Designing an antibody against a MoaD/ThiS family protein

The target is a MoaD/ThiS family protein from Pseudomonadota: MSGTIELRAFMGLTDVFKERQWTNPTFFPLDQEVTGAELMAQLDIPMARVEVIFINRLAIAADDAVIQPGDRVALVPPGVPGPHRYLLGFKNRKD

The starting antibody Fv, numbered sequentially along each chain, is: VH: EVQLVESGGGLVQPGGSLRLSCAASGFTSSINVYHWVRQAPGKGLEWVARINANIGLTRYADSVKGRFTISADTSKNTAYLQMNSLRAEDTAVYYCARLDVKKAKSHNILAYWGQGTLVTVSS VL: DIQMTQSPSSLSASVGDRVTITCRASQDLSDGDINYLAWYQQKPGKAPKLLIYWASDLESGVPSRFSGSGSGTDFTLTISSLQPEDFATYYCQQNYSYFVTFGQGTKVEIK

This is the structural model for those sequences.
């Protein structure tokens, strides 16, 4: 859909959507390209709560993400197990 | 050039109402987060309210909750502060402020400020 | 509910002096390497001006004599050599939570 993204929350981030009475996934207005930080600012979600953004099924570090209108976007909090953490360098010093 | 211009201040009696406007121009960012910050004569800065107009989320200081309403019209690039049941302690210069997109990792860094509008609540 | 306490409330100093202002938060403002604290300067009759964000990063156009330090709950603004234009009131501000809180301010006056 032009002018929106399909937006999905994972794990504890689903409570944010619930508080806002959003479905999961939801369609969120976006009519121009934004960075991950800009998207989080529009969503009023602190960057610290999101480690990875999946864009059209491709995992990207939230700090490196670029989102375009029409993308399918998933927000993933820190500490979710999976190979993306090692591939993107999110290996914890104490884990 | 990025600019914030407040308007709507003036003299009002206790119990009265007043509506402030904050007109934004020159912003290219799609982040529509506005703050109101006030400063009573000779006093420090006091945060009043914020709105994220992208999602319709508002926050208020306890001192104004239930009496003030922040809103925005993104088509006009304007934020508003509706002030009801005004009291003498609401007398202040009211500043509008907005974050810088480059500092979006912290949603409440107030990089841009207007020049303020004076509200006087007096009999 | 994050309370911010500045010290001192005011100080008198001469041009060329080193000035140190402290700010204490009622809770940890850090997340990873980021400390969610900003410093503002306000001159009489003017709007506040952002000086420092993320505790230690200088805003564009701010002179290098200004520096910020600290982490967690304790933060410091330093002016290494006070200039005539630096006589102003300084505020710290936490931006860790969705609610913004300012310190009460520190007025720097000419001696």
């Amino acid at each position: 859909m032009s002018g929106t993204i399909e937006l999905r929350a994972f794990m504890g981030l689903t409570d944010v959507f619930k508080e806002r009475q959003w479905t999961n996934p939801t369609f969120f207005p976006l009519d121009q390209e934004v960075t991950g930080a800009e998207l989080m600012a529009q969503l009023d979600i602190p960057m610290a709560r999101v480690e990875v953004i999946f864009i059209n099924r491709l995992a990207i570090a939230a700090d490196d993400a670029v989102i375009q209108p029409g993308d399918r976007v998933a927000l993933v909090p820190p500490g979710v197990p999976g190979p993306h953490r090692y591939l993107l360098g999110f290996k914890n010093r104490k884990d | 050039e990025v600019q914030l211009v407040e308007s709507g201040g003036g003299l009002v009696q206790p119990g009265g109402s007043l509506r402030l406007s904050c007109a934004a121009s020159g912003f290219t960012s799609s982040i529509n987060v506005y703050h109101w910050v006030r400063q009573a004569p000779g006093k420090g800065l006091e945060w009043v309210a914020r709105i994220n107009a992208n999602i319709g989320l508002t926050r208020y200081a306890d001192s104004v909750k239930g009496r003030f309403t922040i809103s925005a019209d993104t088509s006009k690039n304007t934020a508003y502060l509706q002030m009801n049941s005004l009291r003498a302690e609401d007398t202040a210069v009211y500043y509008c402020a907005r974050l810088d997109v480059k500092k979006a990792k912290s949603h409440n860094i107030l990089a841009y400020w207007g020049q303020g509008t004076l509200v006087t609540v007096s009999s | 509910d994050i309370q911010m306490t500045q010290s001192p409330s005011s100080l008198s100093a001469s041009v060329g002096d080193r000035v140190t202002i402290t700010c204490r938060a009622s809770q940890d403002l850090s997340d990873g390497d980021i400390n969610y604290l900003a410093w503002y300067q306000q001159k009489p009759g003017k709007a506040p001006k952002l000086l420092i964000y993320w505790a230690s990063d200088l805003e564009s156009g701010v002179p290098s004599r200004f520096s910020g330090s600290g982490s967690g709950t304790d933060f410091t603004l330093t002016i290494s050599s006070l200039q005539p234009e630096d006589f102003a009131t300084y505020y710290c501000q936490q931006n860790y939570s969705y609610f913004v809180t300012f310190g009460q301010g520190t007025k720097v006056e000419i001696k």

Every structure and outcome here comes from comparing computed predictions, and none is measured.

What is the binding verdict on heavy-chain His107Asn with light-chain Asp31Glu/Ser56Asp/Tyr98Pro?

Result: No real change is predicted, so the starting design remains the current lead. In CDR-H3, Asn107 trades histidine's hydrogen bond to the backbone of target Ile45 for bonds to target Ala41 and Asp44. Light-chain Pro98 loses tyrosine's contacts with target Asp44 and Pro46, while light-chain Glu31 still rests on target Ala48 and light-chain position 56 stays out of contact. Gains and losses may cancel.

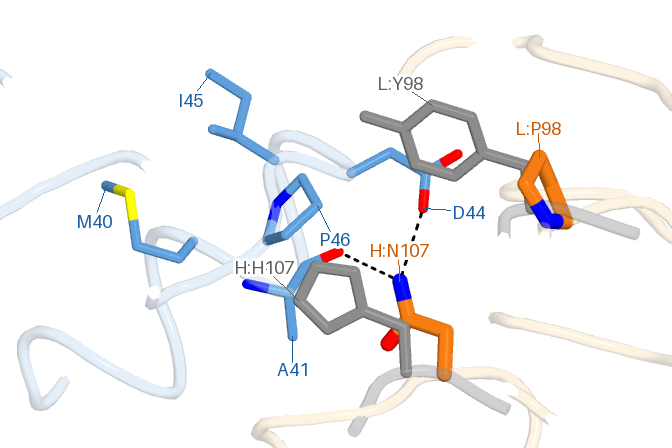
Heavy-chain His107Asn and light-chain Tyr98Pro near target Ala41, Asp44 and Pro46, with old side chains gray, new ones orange and target residues blue. In every panel, a dashed line is a polar contact in that particular model; the text counts only contacts that most of the models share.

Does heavy-chain Ile31Val with light-chain Gly32Val/Ile34Val improve binding?

Result: Yes, an improvement is predicted, and this design becomes the current lead. In CDR-L1, both new valines settle against target Ala48, and Val32 also reaches target Pro78, where the old residues made no lasting contact. Light-chain Asp31 leaves Ala48 and now pairs with target Arg49. Heavy-chain Val31 touches target Glu38 and Ala41 just as isoleucine did, and heavy-chain Asn52 gains a hydrogen bond to target Asp44. Covering a small nonpolar patch plausibly helps, though no single replacement can take the credit.

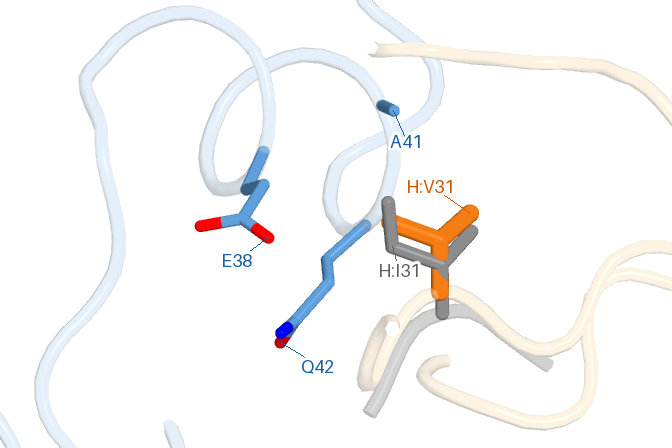
Heavy-chain Ile31Val beside target Glu38, Ala41 and Gln42.

Does heavy-chain Asn52Phe/Leu57Ile with light-chain Asp31Pro alter the hold on the target?

Result: Yes, the predicted hold is greatly reduced. In the current lead, Asn52 of CDR-H2 hydrogen-bonds to target Asp44 and the backbone of target Ala41 and Gln42, while heavy-chain Leu57 leans on Asp44. Phenylalanine cannot make those bonds, and proline cannot keep the light-chain salt bridge to target Arg49. The variant cannot be placed reliably on the target, so these explanations are inferences.

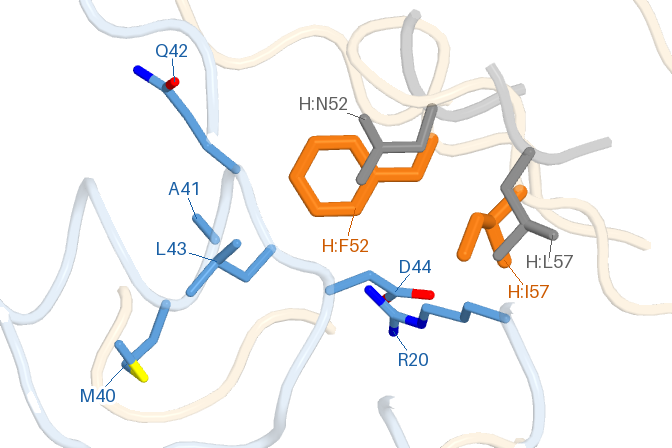
Heavy-chain Asn52Phe/Leu57Ile near target Ala41, Gln42 and Asp44.

What is the verdict on heavy-chain Ser30Gly/Leu57Val with light-chain Val34Asp/Tyr36Arg?

Result: Unfavorable, with weaker predicted binding. Heavy-chain Gly30 still bonds to target Gln42, using its backbone, but the shorter heavy-chain Val57 only grazes target Asp44. In CDR-L1, position 34 loses target Ala48 and position 36 loses target Pro46, and the neighboring contacts with target Arg49 and Pro78 also disappear. Charged side chains probably suit the alanine and proline surface poorly.

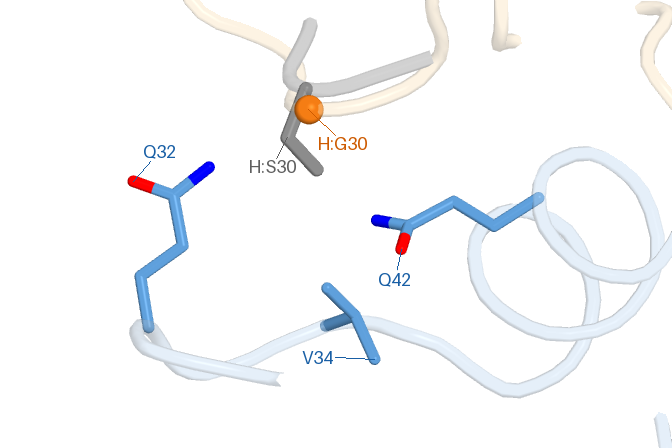
Heavy-chain Ser30Gly beside target Gln32, Val34 and Gln42.

Is heavy-chain Ser30Lys/Asn52Phe/Asn54Tyr with light-chain Tyr98Phe an improvement?

Result: No, a large regression is predicted, with no trustworthy bound structure. Heavy-chain Ser30, Asn52 and Asn54 all meet target Gln42 in the current lead, and each gives way to something much bulkier, which may crowd that helix. Light-chain position 98, where tyrosine bonds to the backbone of target Asp44, also loses its hydroxyl.

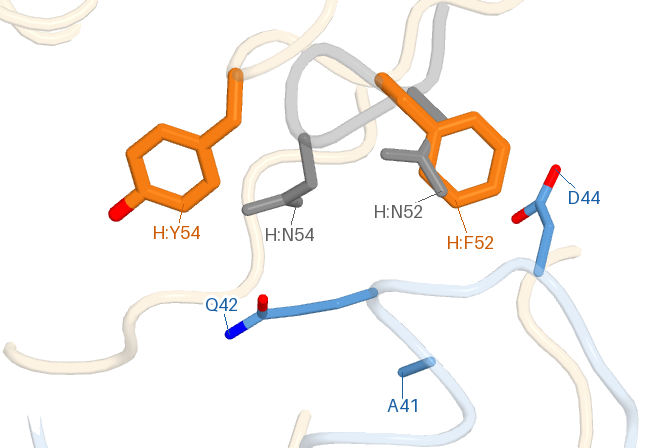
Heavy-chain Asn52Phe/Asn54Tyr, overlaid on the earlier design's pose, near target Ala41, Gln42 and Asp44.

Does heavy-chain Ile55Pro tighten or loosen the hold on the target?

Result: The modelled hold is far looser. This CDR-H2 isoleucine nestles against target Trp22, Phe28, Leu43 and Asp44, a largely hydrophobic cluster. Proline offers less reach and constrains the backbone, so it could either underfill the site or bend the loop. The variant's placement is too uncertain to say which.

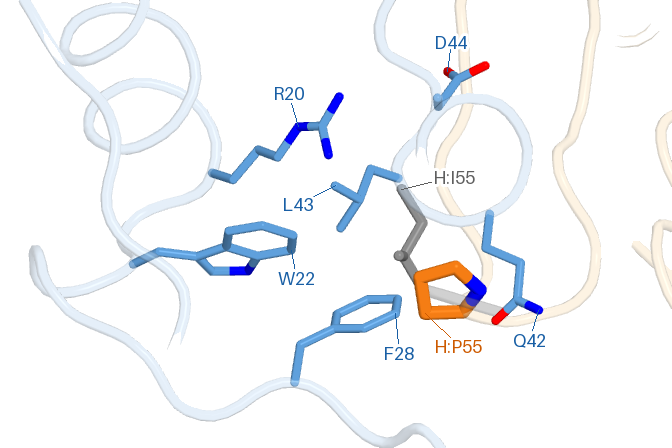
Heavy-chain Ile55Pro near target Trp22, Phe28, Leu43 and Asp44.

What is the binding verdict on heavy-chain Thr58Ile/Asn108Gln/Ile109Thr with light-chain Tyr98Thr?

Result: Favorable, with stronger predicted binding, and this design becomes the current lead. In CDR-H3, Gln108 lies against target Ala41 and hydrogen-bonds to the backbone of target Ile45, contacts the shorter asparagine lacked. Heavy-chain Ser106 also picks up target Ala37. Heavy-chain positions 58 and 109 have no stable contact before or after, and light-chain Thr98 gives up tyrosine's bond to target Asp44. Glutamine's reach is one possible explanation, but it is not tested alone.

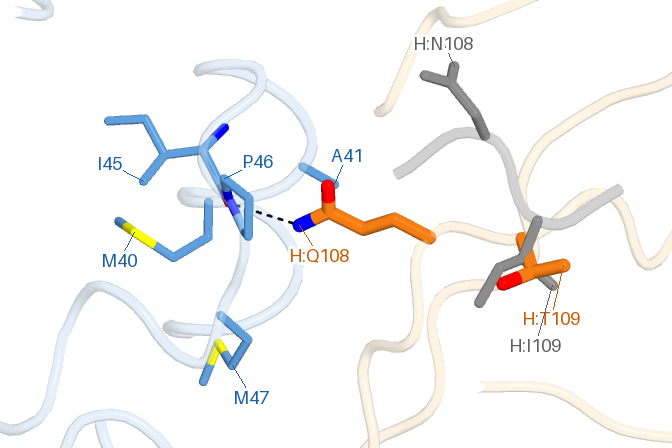
Heavy-chain Asn108Gln/Ile109Thr near target Ala41 and Ile45, with the old binder overlaid on the new pose.

Does light-chain Asp31Ser improve binding?

Result: No, predicted binding falls sharply. The CDR-L1 aspartate forms a salt bridge with target Arg49. Serine instead touches target Ala48 and hydrogen-bonds to its backbone. Since this is the only replacement, it suggests that the charge pair is worth much more here than a neutral hydrogen bond.

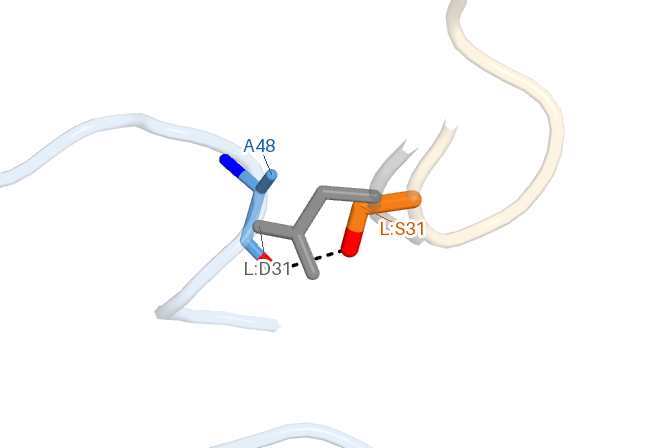
Light-chain Asp31Ser beside target Ala48, with the old binder overlaid on the new pose.

Does heavy-chain Asn52Gln change how well the antibody holds on?

Result: Yes, the expected hold is much weaker, and no dependable complex emerges. Glutamine carries the same amide as asparagine, one carbon farther out. The hydrogen bonds to target Ala41, Gln42 and Asp44 therefore seem to need an exact length as well as suitable chemistry, perhaps because backbone partners in a helix have little freedom to move.

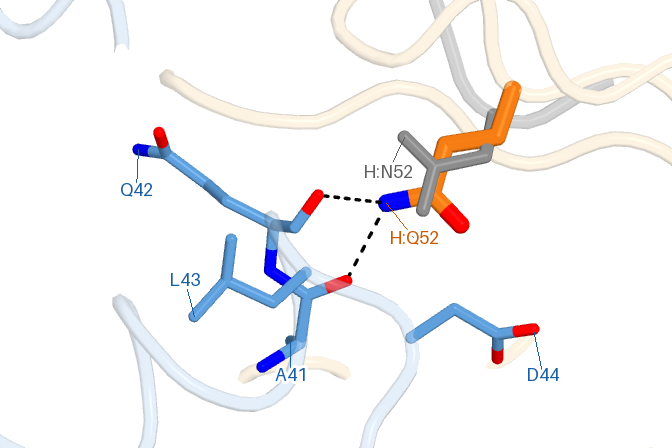
Heavy-chain Asn52Gln beside target Ala41, Gln42, Leu43 and Asp44.

What is the verdict on heavy-chain Ser29Asn/Ala104Val/Ser106Lys with light-chain Thr98Asn?

Result: Unfavorable, with far weaker computed binding. In CDR-H3, Val104 meets target Asp63 more fully than alanine does, but Lys106 loses serine's contact with target Ala37, and Gln108 loses its bond to target Ile45. Heavy-chain position 29 and light-chain position 98 only brush the target either way. These modest shifts do not clearly explain so large a drop.

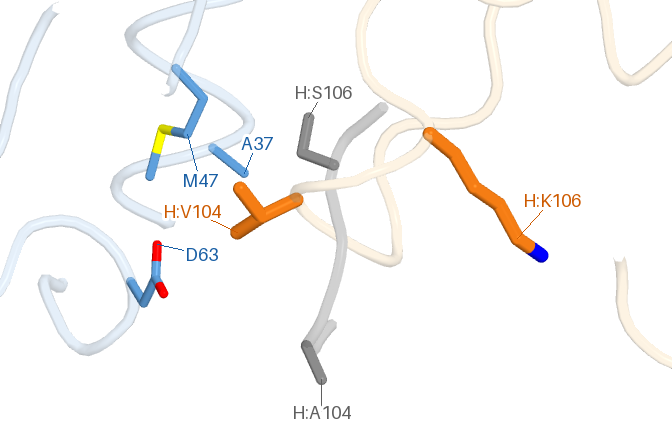
Heavy-chain Ala104Val/Ser106Lys near target Ala37, Met47 and Asp63, with the old binder overlaid on the new pose.

Is heavy-chain Asn52Leu with light-chain Asp31Tyr/Tyr36Thr an improvement?

Result: No, the prediction is a severe regression, with the bound arrangement unresolved. Leucine is close to asparagine in size, but its side chain cannot hydrogen-bond to target Ala41, Gln42 or Asp44. In CDR-L1, Tyr31 removes the charge facing target Arg49, and Thr36 removes the ring resting on target Pro46. Any of these losses could contribute.

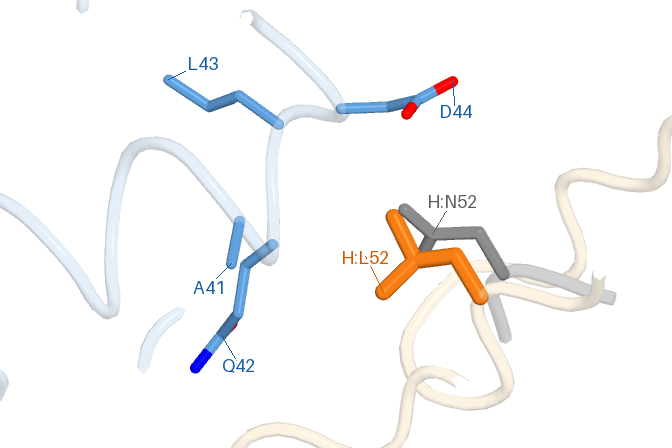
Heavy-chain Asn52Leu beside target Ala41, Gln42 and Asp44.

Does heavy-chain Ser30Gln/Val33Tyr/Val101Lys/Ser106Leu weaken or strengthen the hold?

Result: The predicted hold weakens greatly. All of these positions carry small side chains in the current lead and face the same helical stretch: Ser30 bonds to target Gln42, Val33 skims target Ala41, Val101 covers target Ala37 and Glu38, and Ser106 touches target Ala37. Larger residues may not fit, even a lysine that could in principle pair with Glu38, but there is no credible bound structure to check.

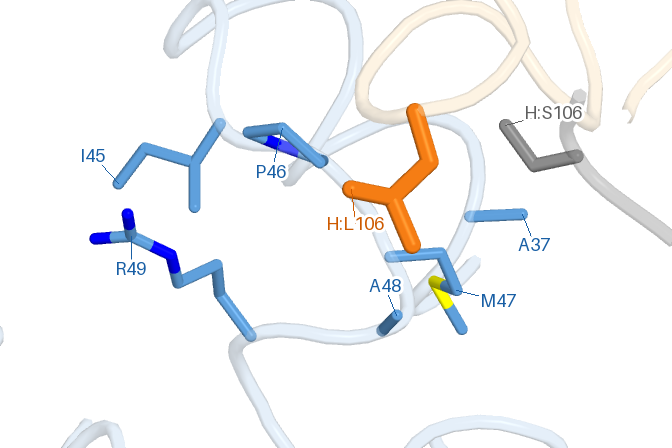
Heavy-chain Ser106Leu, overlaid on the earlier design's pose, near target Ala37, Ile45 and Met47.

What is the binding verdict on heavy-chain Ser29Tyr/Ile55Tyr/Gln108Trp with light-chain Val32Gly?

Result: Unfavorable, with much weaker predicted binding and no settled placement. Aromatic rings replace the isoleucine against target Trp22 and Phe28, the glutamine against target Ala41, and a peripheral serine. Meanwhile, glycine removes a light-chain side chain covering target Ala48. Too much bulk in one place and too little in another is a reasonable guess.

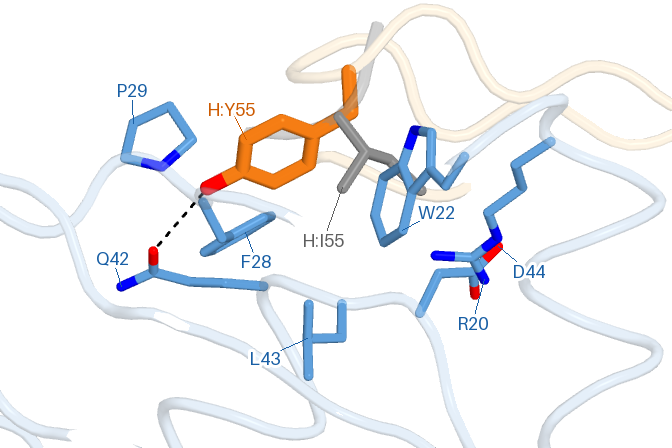
Heavy-chain Ile55Tyr near target Trp22, Phe28 and Leu43.

Does heavy-chain Val101Arg with light-chain Val32Asp/Thr98Arg improve binding?

Result: No, modelled binding is far worse. Arginines near target Glu38 and Asp44 might look complementary, yet this design finds no convincing fit. It gives up the heavy-chain valine on target Ala37 and Glu38 and the light-chain valine on target Ala48. Burying a charge means stripping away its water, a cost that may go unrepaid here.

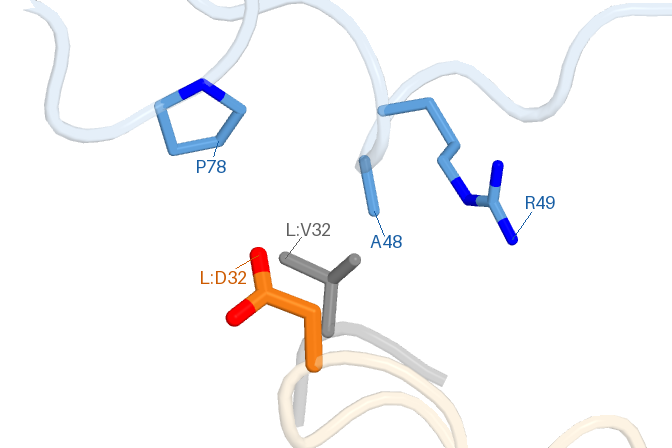
Light-chain Val32Asp, overlaid on the earlier design's pose, near target Ala48, Arg49 and Pro78.

Does heavy-chain Ser29Asn/Ser30Thr/Asn54Thr affect the hold on the target?

Result: Yes, the computed hold is sharply reduced. In the current lead, heavy-chain Ser29 is marginal, but heavy-chain Ser30 touches target Gln32 and bonds to target Gln42 through both backbone and side chain. Heavy-chain Asn54 also rests on Gln42. Threonine branches close to the backbone and might disturb this arrangement, although the variant's own contacts cannot be read reliably.

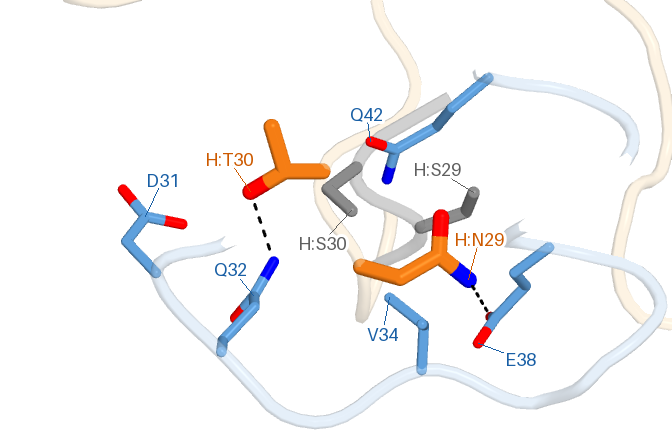
Heavy-chain Ser29Asn/Ser30Thr near target Gln32, Glu38 and Gln42.

What is the verdict on heavy-chain Val31Ile/Arg50Asp/Ala104Val?

Result: Unfavorable, with far weaker expected binding and no well-defined complex. Arg50 in CDR-H2 forms a salt bridge with target Asp44, so aspartate would put like charges together. That is the likeliest cause, since heavy-chain Ile31 fits against target Glu38 and Ala41 in the starting design. However, heavy-chain Val104, near target Asp63, also appears in an earlier losing design and cannot be cleared.

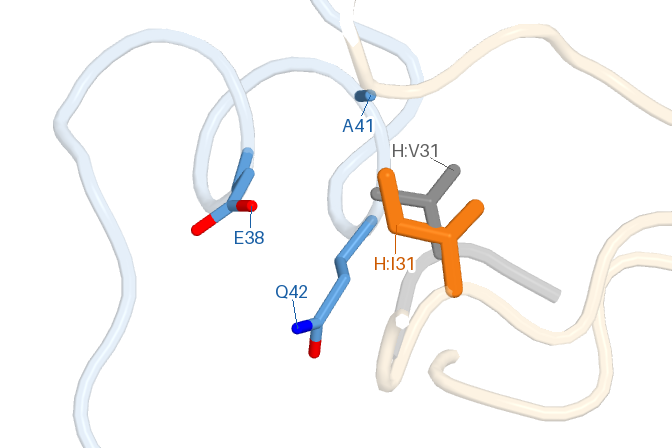
Heavy-chain Val31Ile beside target Glu38, Ala41 and Gln42.

Is heavy-chain Asn32Tyr an improvement?

Result: Yes, predicted binding improves, and this design becomes the current lead. Neither asparagine nor tyrosine makes a lasting target contact at this CDR-H1 position, and heavy-chain Gln108 loses its bond to the backbone of target Ile45. The contacts do not explain the gain. Tyrosine might steady the antibody's own loops, but that is speculation.

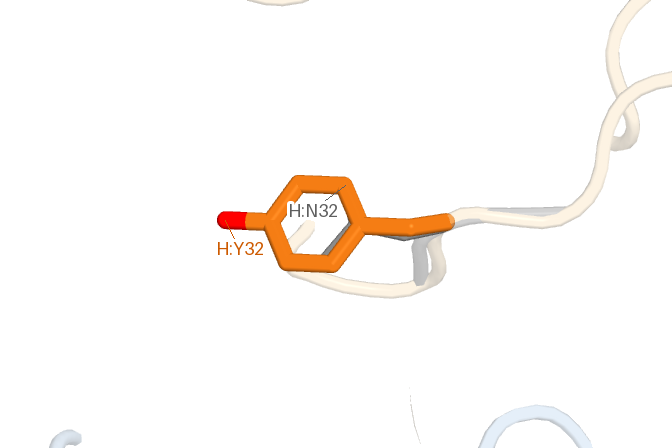
Heavy-chain Asn32Tyr, with no target residue close enough to be drawn.

That design is the best overall and is predicted to bind far better than the start, with a confidently modelled interface. It carries heavy-chain Ile31Val/Asn32Tyr/Thr58Ile/Asn108Gln/Ile109Thr and light-chain Gly32Val/Ile34Val/Tyr98Thr.

Its sequence is: VH: EVQLVESGGGLVQPGGSLRLSCAASGFTSSVYVYHWVRQAPGKGLEWVARINANIGLIRYADSVKGRFTISADTSKNTAYLQMNSLRAEDTAVYYCARLDVKKAKSHQTLAYWGQGTLVTVSS VL: DIQMTQSPSSLSASVGDRVTITCRASQDLSDVDVNYLAWYQQKPGKAPKLLIYWASDLESGVPSRFSGSGSGTDFTLTISSLQPEDFATYYCQQNYSTFVTFGQGTKVEIK

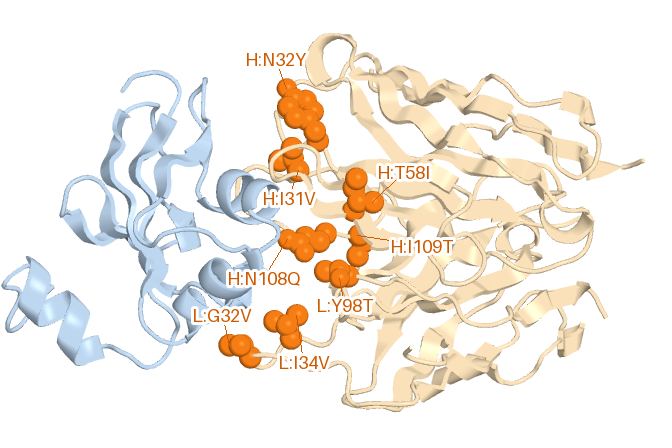
The whole final complex, with the target pale blue, the binder pale orange and side chains that differ from the start as orange spheres.

For this target, the predictions favor a close fit to the stretch from Ala37 to Arg49. On the heavy chain, they favor a short amide, Asn52, bonding to target Ala41, Gln42 and Asp44, and a branched hydrophobic residue, Ile55, against target Trp22, Phe28 and Leu43. Single replacements support both. Evidence from grouped replacements adds a positive heavy-chain Arg50 and a nonpolar Leu57 at target Asp44, small polar heavy-chain Ser30 and Asn54 at target Gln42, and compact heavy-chain Val31 and Val101 along the helix. Heavy-chain Tyr32 helps for reasons the contacts do not show.

On the light chain, the predictions favor a negative Asp31 facing target Arg49, also supported by a single replacement, along with valines at positions 32 and 34 over target Ala48 and an aromatic Tyr36 on target Pro46. They argue against lengthening heavy-chain Asn52 or removing its amide, putting proline at heavy-chain position 55, and breaking either salt bridge. Less certainly, they also disfavor adding bulk along the target helix or placing charges against its small nonpolar patches.